The target is the S4 RNA-binding domain of small ribosomal subunit protein uS4 from Methanocorpusculum labreanum.

Target sequence: RRLQTIVYRKGLARSPKQARQLITHGHIAINGQRVSVPSYMVSIAEEAGIMYYATSSLGDEANGERQRIMNQR

Starting minibinder: MDEEELRRIVQGLRALIEDMVNKSRKIREDVRKPGGPDPRKVRRRMRFYRDFIRMAREQIEEIERVLERRARQ

Predicted starting complex, target first:
């Protein structure tokens, strides 16, 4: 169960090629830990923790304010 | 997919777009320097960012429409 396949299946990417590029460029994390290996074997427990990784997300406190505003709209 | 997961995806996409825009700007600056990154690799990465950002904005709009419909209950 490769990370590339799961990123594609979860809809984080529109193609397996895009999923691979997201991973190799460091834009995917598992439970907050960045993983840049497309062939990483993902456990069932890890699948729920797969999400985008972004340097700007390191300021989650600031993102929380934006998230609250978006939820109101 | 539940509404909480959809909101997490939107937040992640917005943060990632911001990162990709910032990285695109820095790469353009660095490519002008002597000994900078290979122009062919730069063009390939910039194309990937452009394509992903366009797709990501479309997906955010679609997800927000879904969330708005569910909020009208």
């Amino acid at each position: 169960r490769r990370l590339q396949t799961i990123v594609y299946r979860k809809g984080l990417a529109r193609s397996p090629k895009q999923a691979r590029q997201l991973i190799t460029h460091g834009h995917i994390a598992i439970n907050g830990q960045r993983v840049s290996v497309p062939s990483y074997m993902v456990s069932i427990a890890e699948e729920a923790g797969i999400m985008y990784y972004a340097t700007s997300s390191l300021g989650d406190e600031a993102n929380g304010e934006r998230q609250r505003i978006m939820n109101q709209r | 997919m539940d509404e909480e997961e959809l909101r997490r995806i939107v937040q992640g996409l917005r943060a990632l777009i911001e990162d990709m825009v910032n990285k695109s700007r820095k790469i353009r600056e660095d490519v002008r320097k002597p000994g900078g990154p290979d122009p062919r690799k730069v063009r390939r990465r910039m194309r990937f960012y452009r394509d992903f950002i366009r797709m990501a904005r479309e997906q955010i709009e679609e997800i927000e429409r879904v969330l708005e419909r569910r909020a009208r209950q």

All structures and effects on binding here are computational predictions, best read as reasonable guesses rather than measured results.

Problem: How does a mutant with I9S and R14K, both in the binder's first helix, compare with the starting design?

Solution: It is far inferior by the score, with no reliable placement on the target. Binder Ile9 originally grazes target Leu12, Met51 and Tyr52, while binder Arg14 has no lasting contact. Losing a hydrophobic side chain is the likelier cause, though this pair cannot prove it.

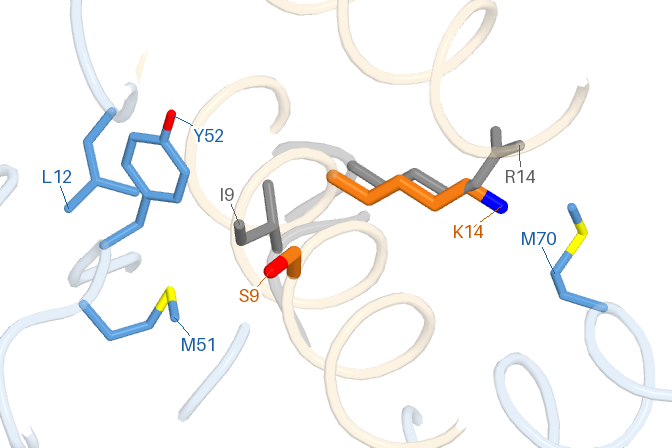
I9S and R14K overlaid on the earlier pose near target Leu12, Met51, Tyr52 and Met70, with old side chains gray, new ones orange and target residues blue. These views use one predicted model apiece and draw its polar contacts as dashes; the text goes by what most predictions agree on, which may be fewer bonds.

Problem: What happens with L13R in the first helix and F48L in the second?

Solution: The predicted effect is strongly negative, and no dependable pose emerges. Binder Leu13 rests against target Tyr52, and binder Phe48 against target Gln21, Leu22 and His25. Putting a charge into one nonpolar contact and shrinking the other could each do harm.

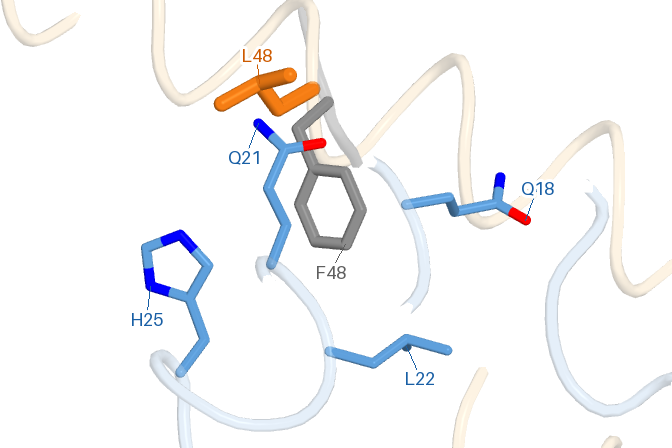
F48L overlaid on the earlier pose, with target Gln18, Gln21, Leu22 and His25.

Problem: What does I9A do on its own?

Solution: It is predicted to weaken binding greatly, leaving the binder's position uncertain. Although Ile9 only brushes target Leu12, Met51 and Tyr52, both alanine and serine go with large losses, suggesting that hydrophobic bulk matters here.

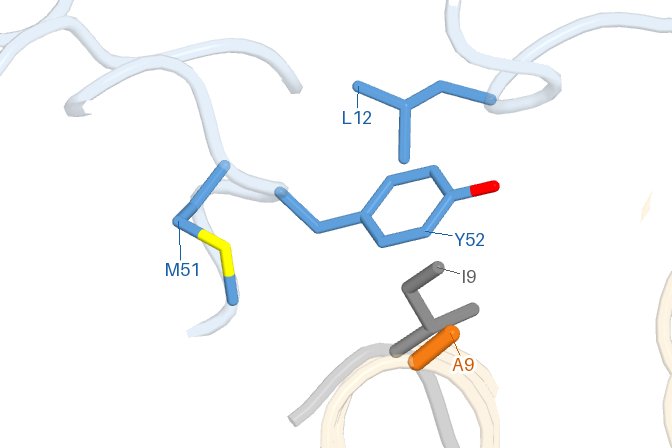
I9A beside target Leu12, Met51 and Tyr52.

Problem: How does the second helix take F52I?

Solution: This mutant is far inferior by the score and has no convincing pose. Binder Phe52 lies against target Gln18 and Leu22. Isoleucine is also hydrophobic, so that property alone is evidently insufficient; its branched shape may fit poorly.

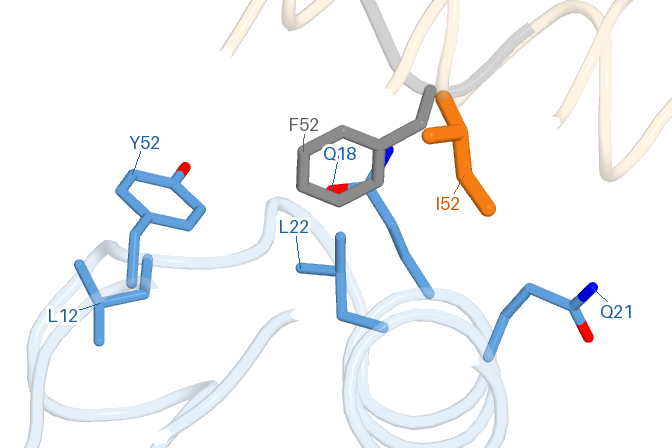
F52I with target Leu12, Gln18, Gln21, Leu22 and Tyr52.

Problem: What follows from R45L and M46L, neighbors in the second helix?

Solution: The predicted effect is positive, and the mutant becomes the running best. Binder Leu45 sits against target His25 as arginine did, while position 46 makes no regular contact before or after. Binder Tyr49 gains a hydrogen bond to target His27, and binder Glu58 loses its salt bridge to target Arg14. An uncharged neighbor may suit His25 better, but neither substitution can be credited alone.

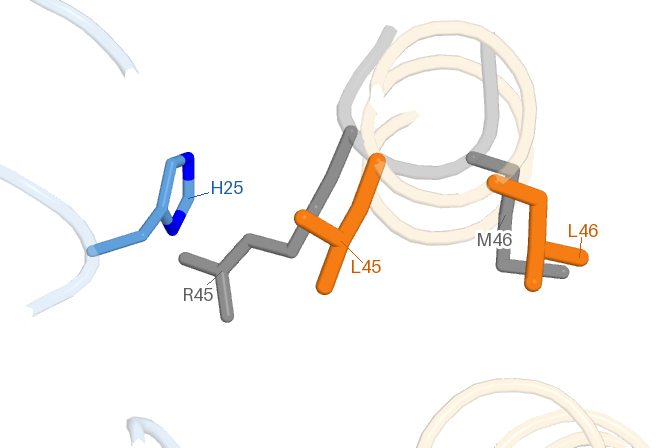
R45L and M46L, with target His25.

Problem: What if R54P and Q59Y are added to that helix?

Solution: The mutant is superior by the score, so both carry forward into the running best. Binder Gln59 was hydrogen bonding to target Arg14; Tyr59 instead lies against that arginine and hydrogen bonds to the backbone of target Gly11. A ring with a hydroxyl can do both jobs, which plausibly suits this loop. Position 54 stays clear of the target, and binder Phe52 loses a contact with target Tyr52. Proline usually strains a helix, and its share in the result is unknown.

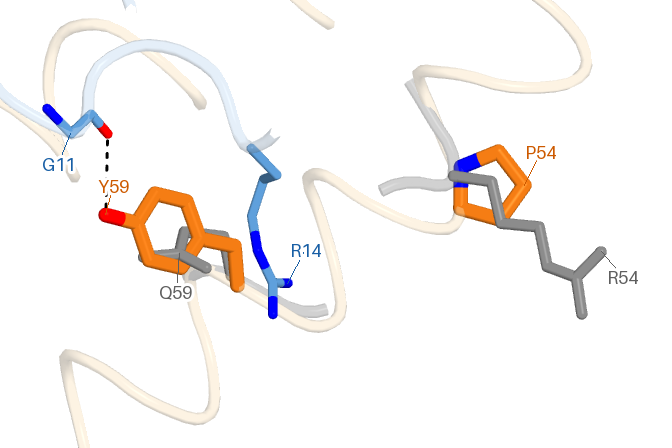
Q59Y and R54P, with the old binder overlaid on the new pose near target Gly11 and Arg14.

Problem: How does the running best respond to L16R with Y59W?

Solution: The pair is predicted to weaken binding sharply, and no trustworthy pose remains. Binder Leu16 nestles against target His27 and Tyr52, where a charge may be hard to bury. Tryptophan also lacks the hydroxyl that binder Tyr59 offers to target Gly11. Either could be responsible.

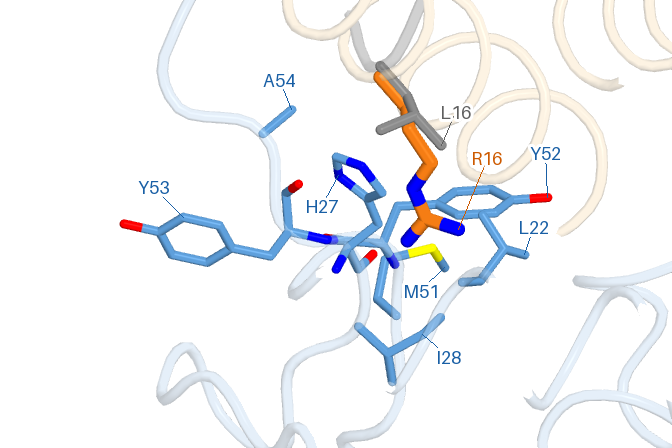
L16R overlaid on the earlier pose, with target Leu22, His27, Ile28, Met51, Tyr52, Tyr53 and Ala54.

Problem: What comes of E18S in the first helix and F48M in the second?

Solution: The predicted effect is strongly negative. The pose moves, yet binder Ser18 skims target Ser56 as glutamate did, and binder Met48 keeps phenylalanine's contacts with target Gln21, Leu22 and His25. The contacts do not explain the loss, though a flexible chain may brace this patch less well than a ring.

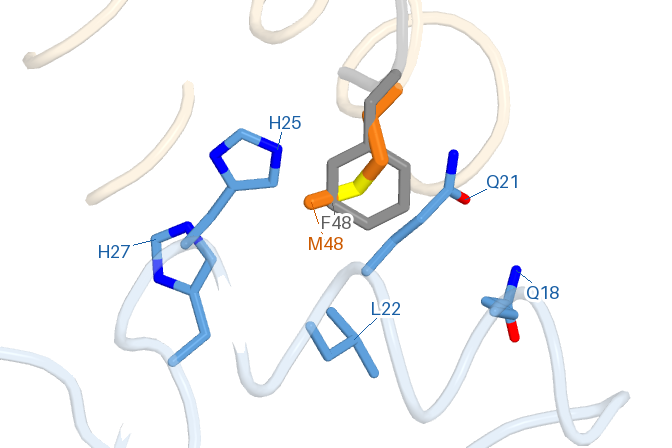
F48M with target Gln18, Gln21, Leu22, His25 and His27.

Problem: Do A15L and E18K, both in the first helix, make a difference?

Solution: The mutant is about level by the score and is not kept. Binder Leu15 reaches target Ser57, whereas alanine grazed target Ala54 and Ser56. Binder Lys18 stays in faint contact with target Ser56. This edge of the interface seems to tolerate added bulk and a reversed charge.

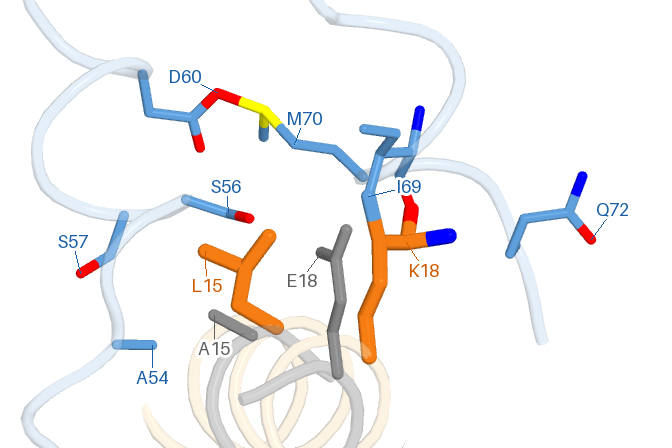
A15L and E18K with target Ala54, Ser56, Ser57, Asp60, Ile69, Met70 and Gln72.

Problem: What does the single substitution F52S do?

Solution: It is predicted to weaken binding greatly. Binder Ser52 only just reaches target Gln18 and gives up the ring's contact with target Leu22, presumably leaving a gap. Binder Asp19 loses a hydrogen bond to target Ser56. New contacts from binder Asp19 to target Thr55 and from binder Glu58 to target Arg14 do not compensate.

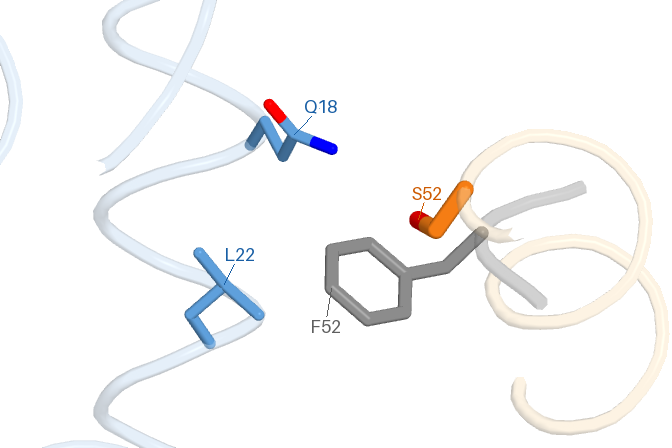
F52S beside target Gln18 and Leu22.

Problem: How does L13I, an exchange of isomers in the first helix, fare?

Solution: It is far inferior by the score. Both binder side chains touch target Tyr52, so the contacts give no explanation. Isoleucine branches closer to the backbone, which might disturb the helix or its fit against the ring.

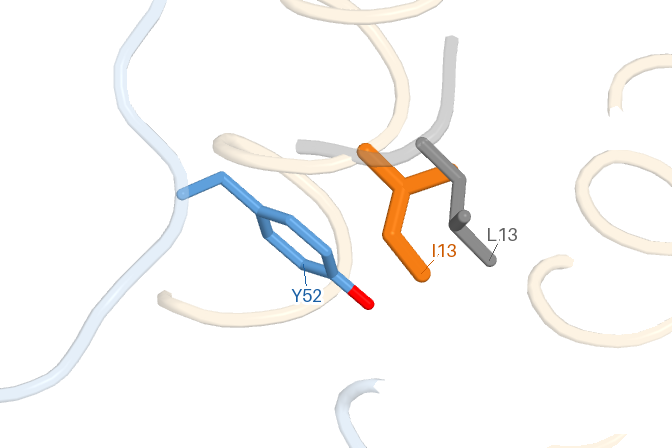
L13I beside target Tyr52.

Problem: What happens when E18S is paired with R57E in the second helix?

Solution: The predicted effect is roughly neutral, and the running best stands. The pose changes, but binder position 18 still brushes target Ser56 and position 57 remains without a steady partner. Since E18S is tolerated here, F48M looks the likelier cause of the earlier loss.

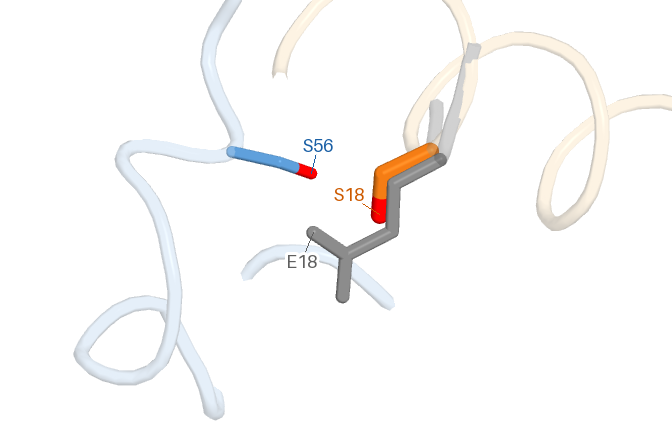
E18S near target Ser56, with the old binder overlaid on the new pose.

Problem: And what of F48M combined with E18D?

Solution: The predicted effect is strongly negative. As the binder shifts, its Met48 retains target Gln21 and His25 but loses Leu22, and its Asp18 drops the faint contact with target Ser56. Binder Asp19 also loses hydrogen bonds to target Ser56 and the Thr55 backbone. Every mutant lacking Phe48 has fared badly, although none changes it alone.

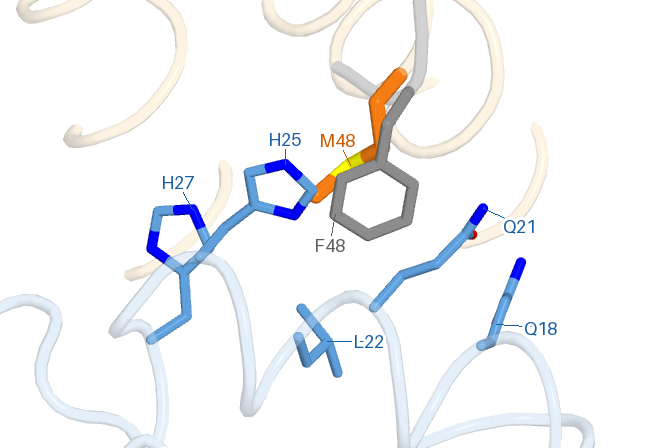
F48M with target Gln18, Gln21, Leu22, His25 and His27.

Problem: How do L13A and L16I work together in the first helix?

Solution: The mutant is inferior by the score. Both binder positions still touch target Tyr52, but Ile16 loses target His27, and binder Tyr59 leaves target Arg14. The binder gains a salt bridge from Glu5 to target Lys10, plus contacts from Ile9 to target Met51 and Asp19 to target Thr55, without recovering the loss. The drop is milder than with L13I, hinting that position 13 is sensitive to shape more than size.

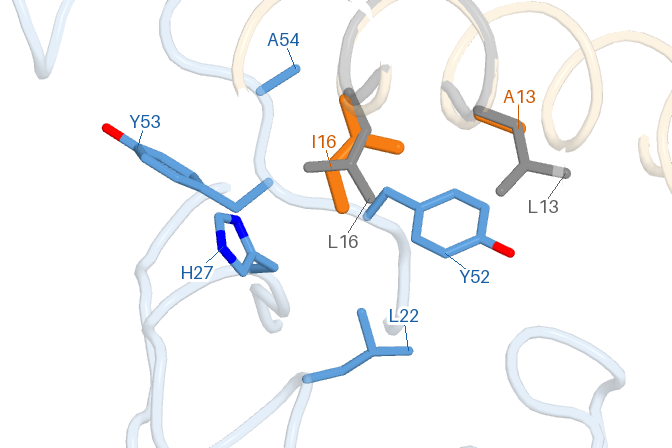
L16I and L13A, with the old binder overlaid on the new pose near target Leu22, His27, Tyr52, Tyr53 and Ala54.

Problem: What does F52D do in the second helix?

Solution: It is predicted to strengthen binding and joins the running best. The binder adopts a shifted pose in which Asp52, instead of lying against target Gln18 and Leu22, hydrogen bonds to target Gln21, His25 and His27 and rests on His25. Binder Met55 takes over target Gln21 and Leu22 from binder Phe48. Binder Ile9 gains target Gly11, while binder Leu45 leaves target His25. A carboxylate can accept several hydrogen bonds at once, which probably repays the loss of the ring in a way that isoleucine and serine cannot.

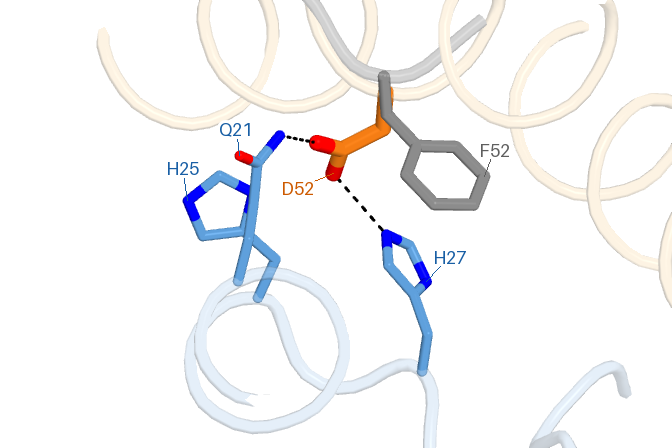
F52D with target Gln21, His25 and His27, the old binder overlaid on the new pose.

Problem: How does this running best take L16H in the first helix?

Solution: The mutant is far inferior by the score, with no credible pose. Binder Leu16 contacts target His27 and Tyr52, and a polar ring probably fills that space poorly. The losses with arginine and isoleucine, each in a double mutant, also fit a preference for leucine.

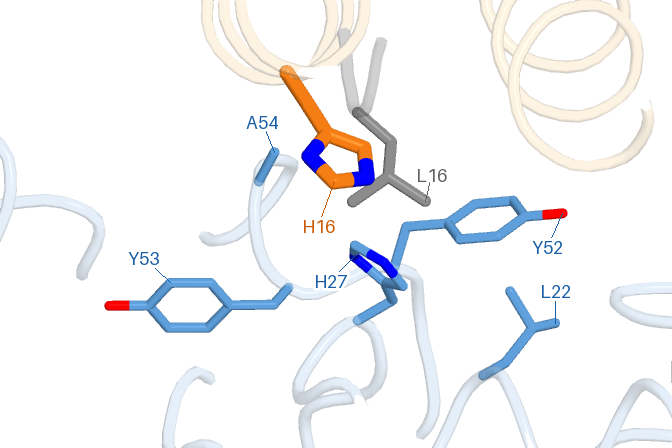
L16H with target Leu22, His27, Tyr52, Tyr53 and Ala54.

The best design overall carries R45L, M46L, F52D, R54P and Q59Y. It is far superior to the start by the score, and its interface is predicted with confidence.

Final sequence: MDEEELRRIVQGLRALIEDMVNKSRKIREDVRKPGGPDPRKVRRLLRFYRDDIPMAREYIEEIERVLERRARQ

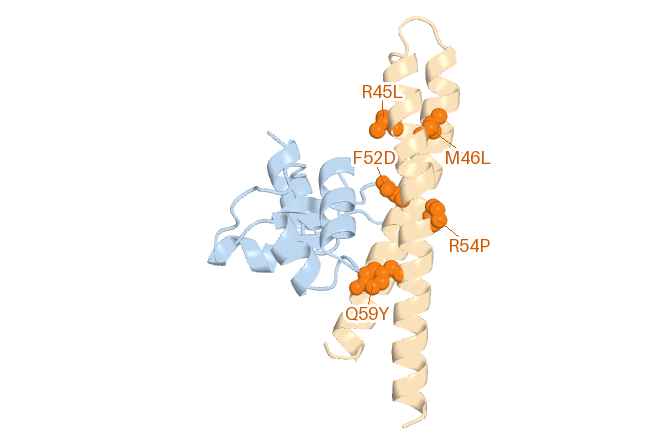
The final complex, with the target pale blue, the binder pale orange and side chains that differ from the start as orange spheres.

On the binder's first helix, the predictions favor a hydrophobic stripe: Ile9, Leu13 and Leu16 around target Tyr52, with Leu16 and Met20 against target His27. Binder Asp19 adds hydrogen bonds to target Ser56, though it is never varied.

On the second helix, they favor Asp52 among target Gln21, His25 and His27, flanked by binder Phe48 on His25 and Tyr49 on His27, with binder Met55 covering target Gln18, Gln21 and Leu22. Binder Tyr59 supplies a ring and a hydrogen bond to the target loop from Gly11 to Arg14, while binder Glu58 and Glu62 form salt bridges with that arginine.

Binder positions 15, 18 and 57 appear tolerant. The predictions argue against shrinking Ile9, replacing Leu13 even with its isomer, putting polar or charged groups at 16, or using isoleucine or serine at 52, and less directly against giving up the ring at 48.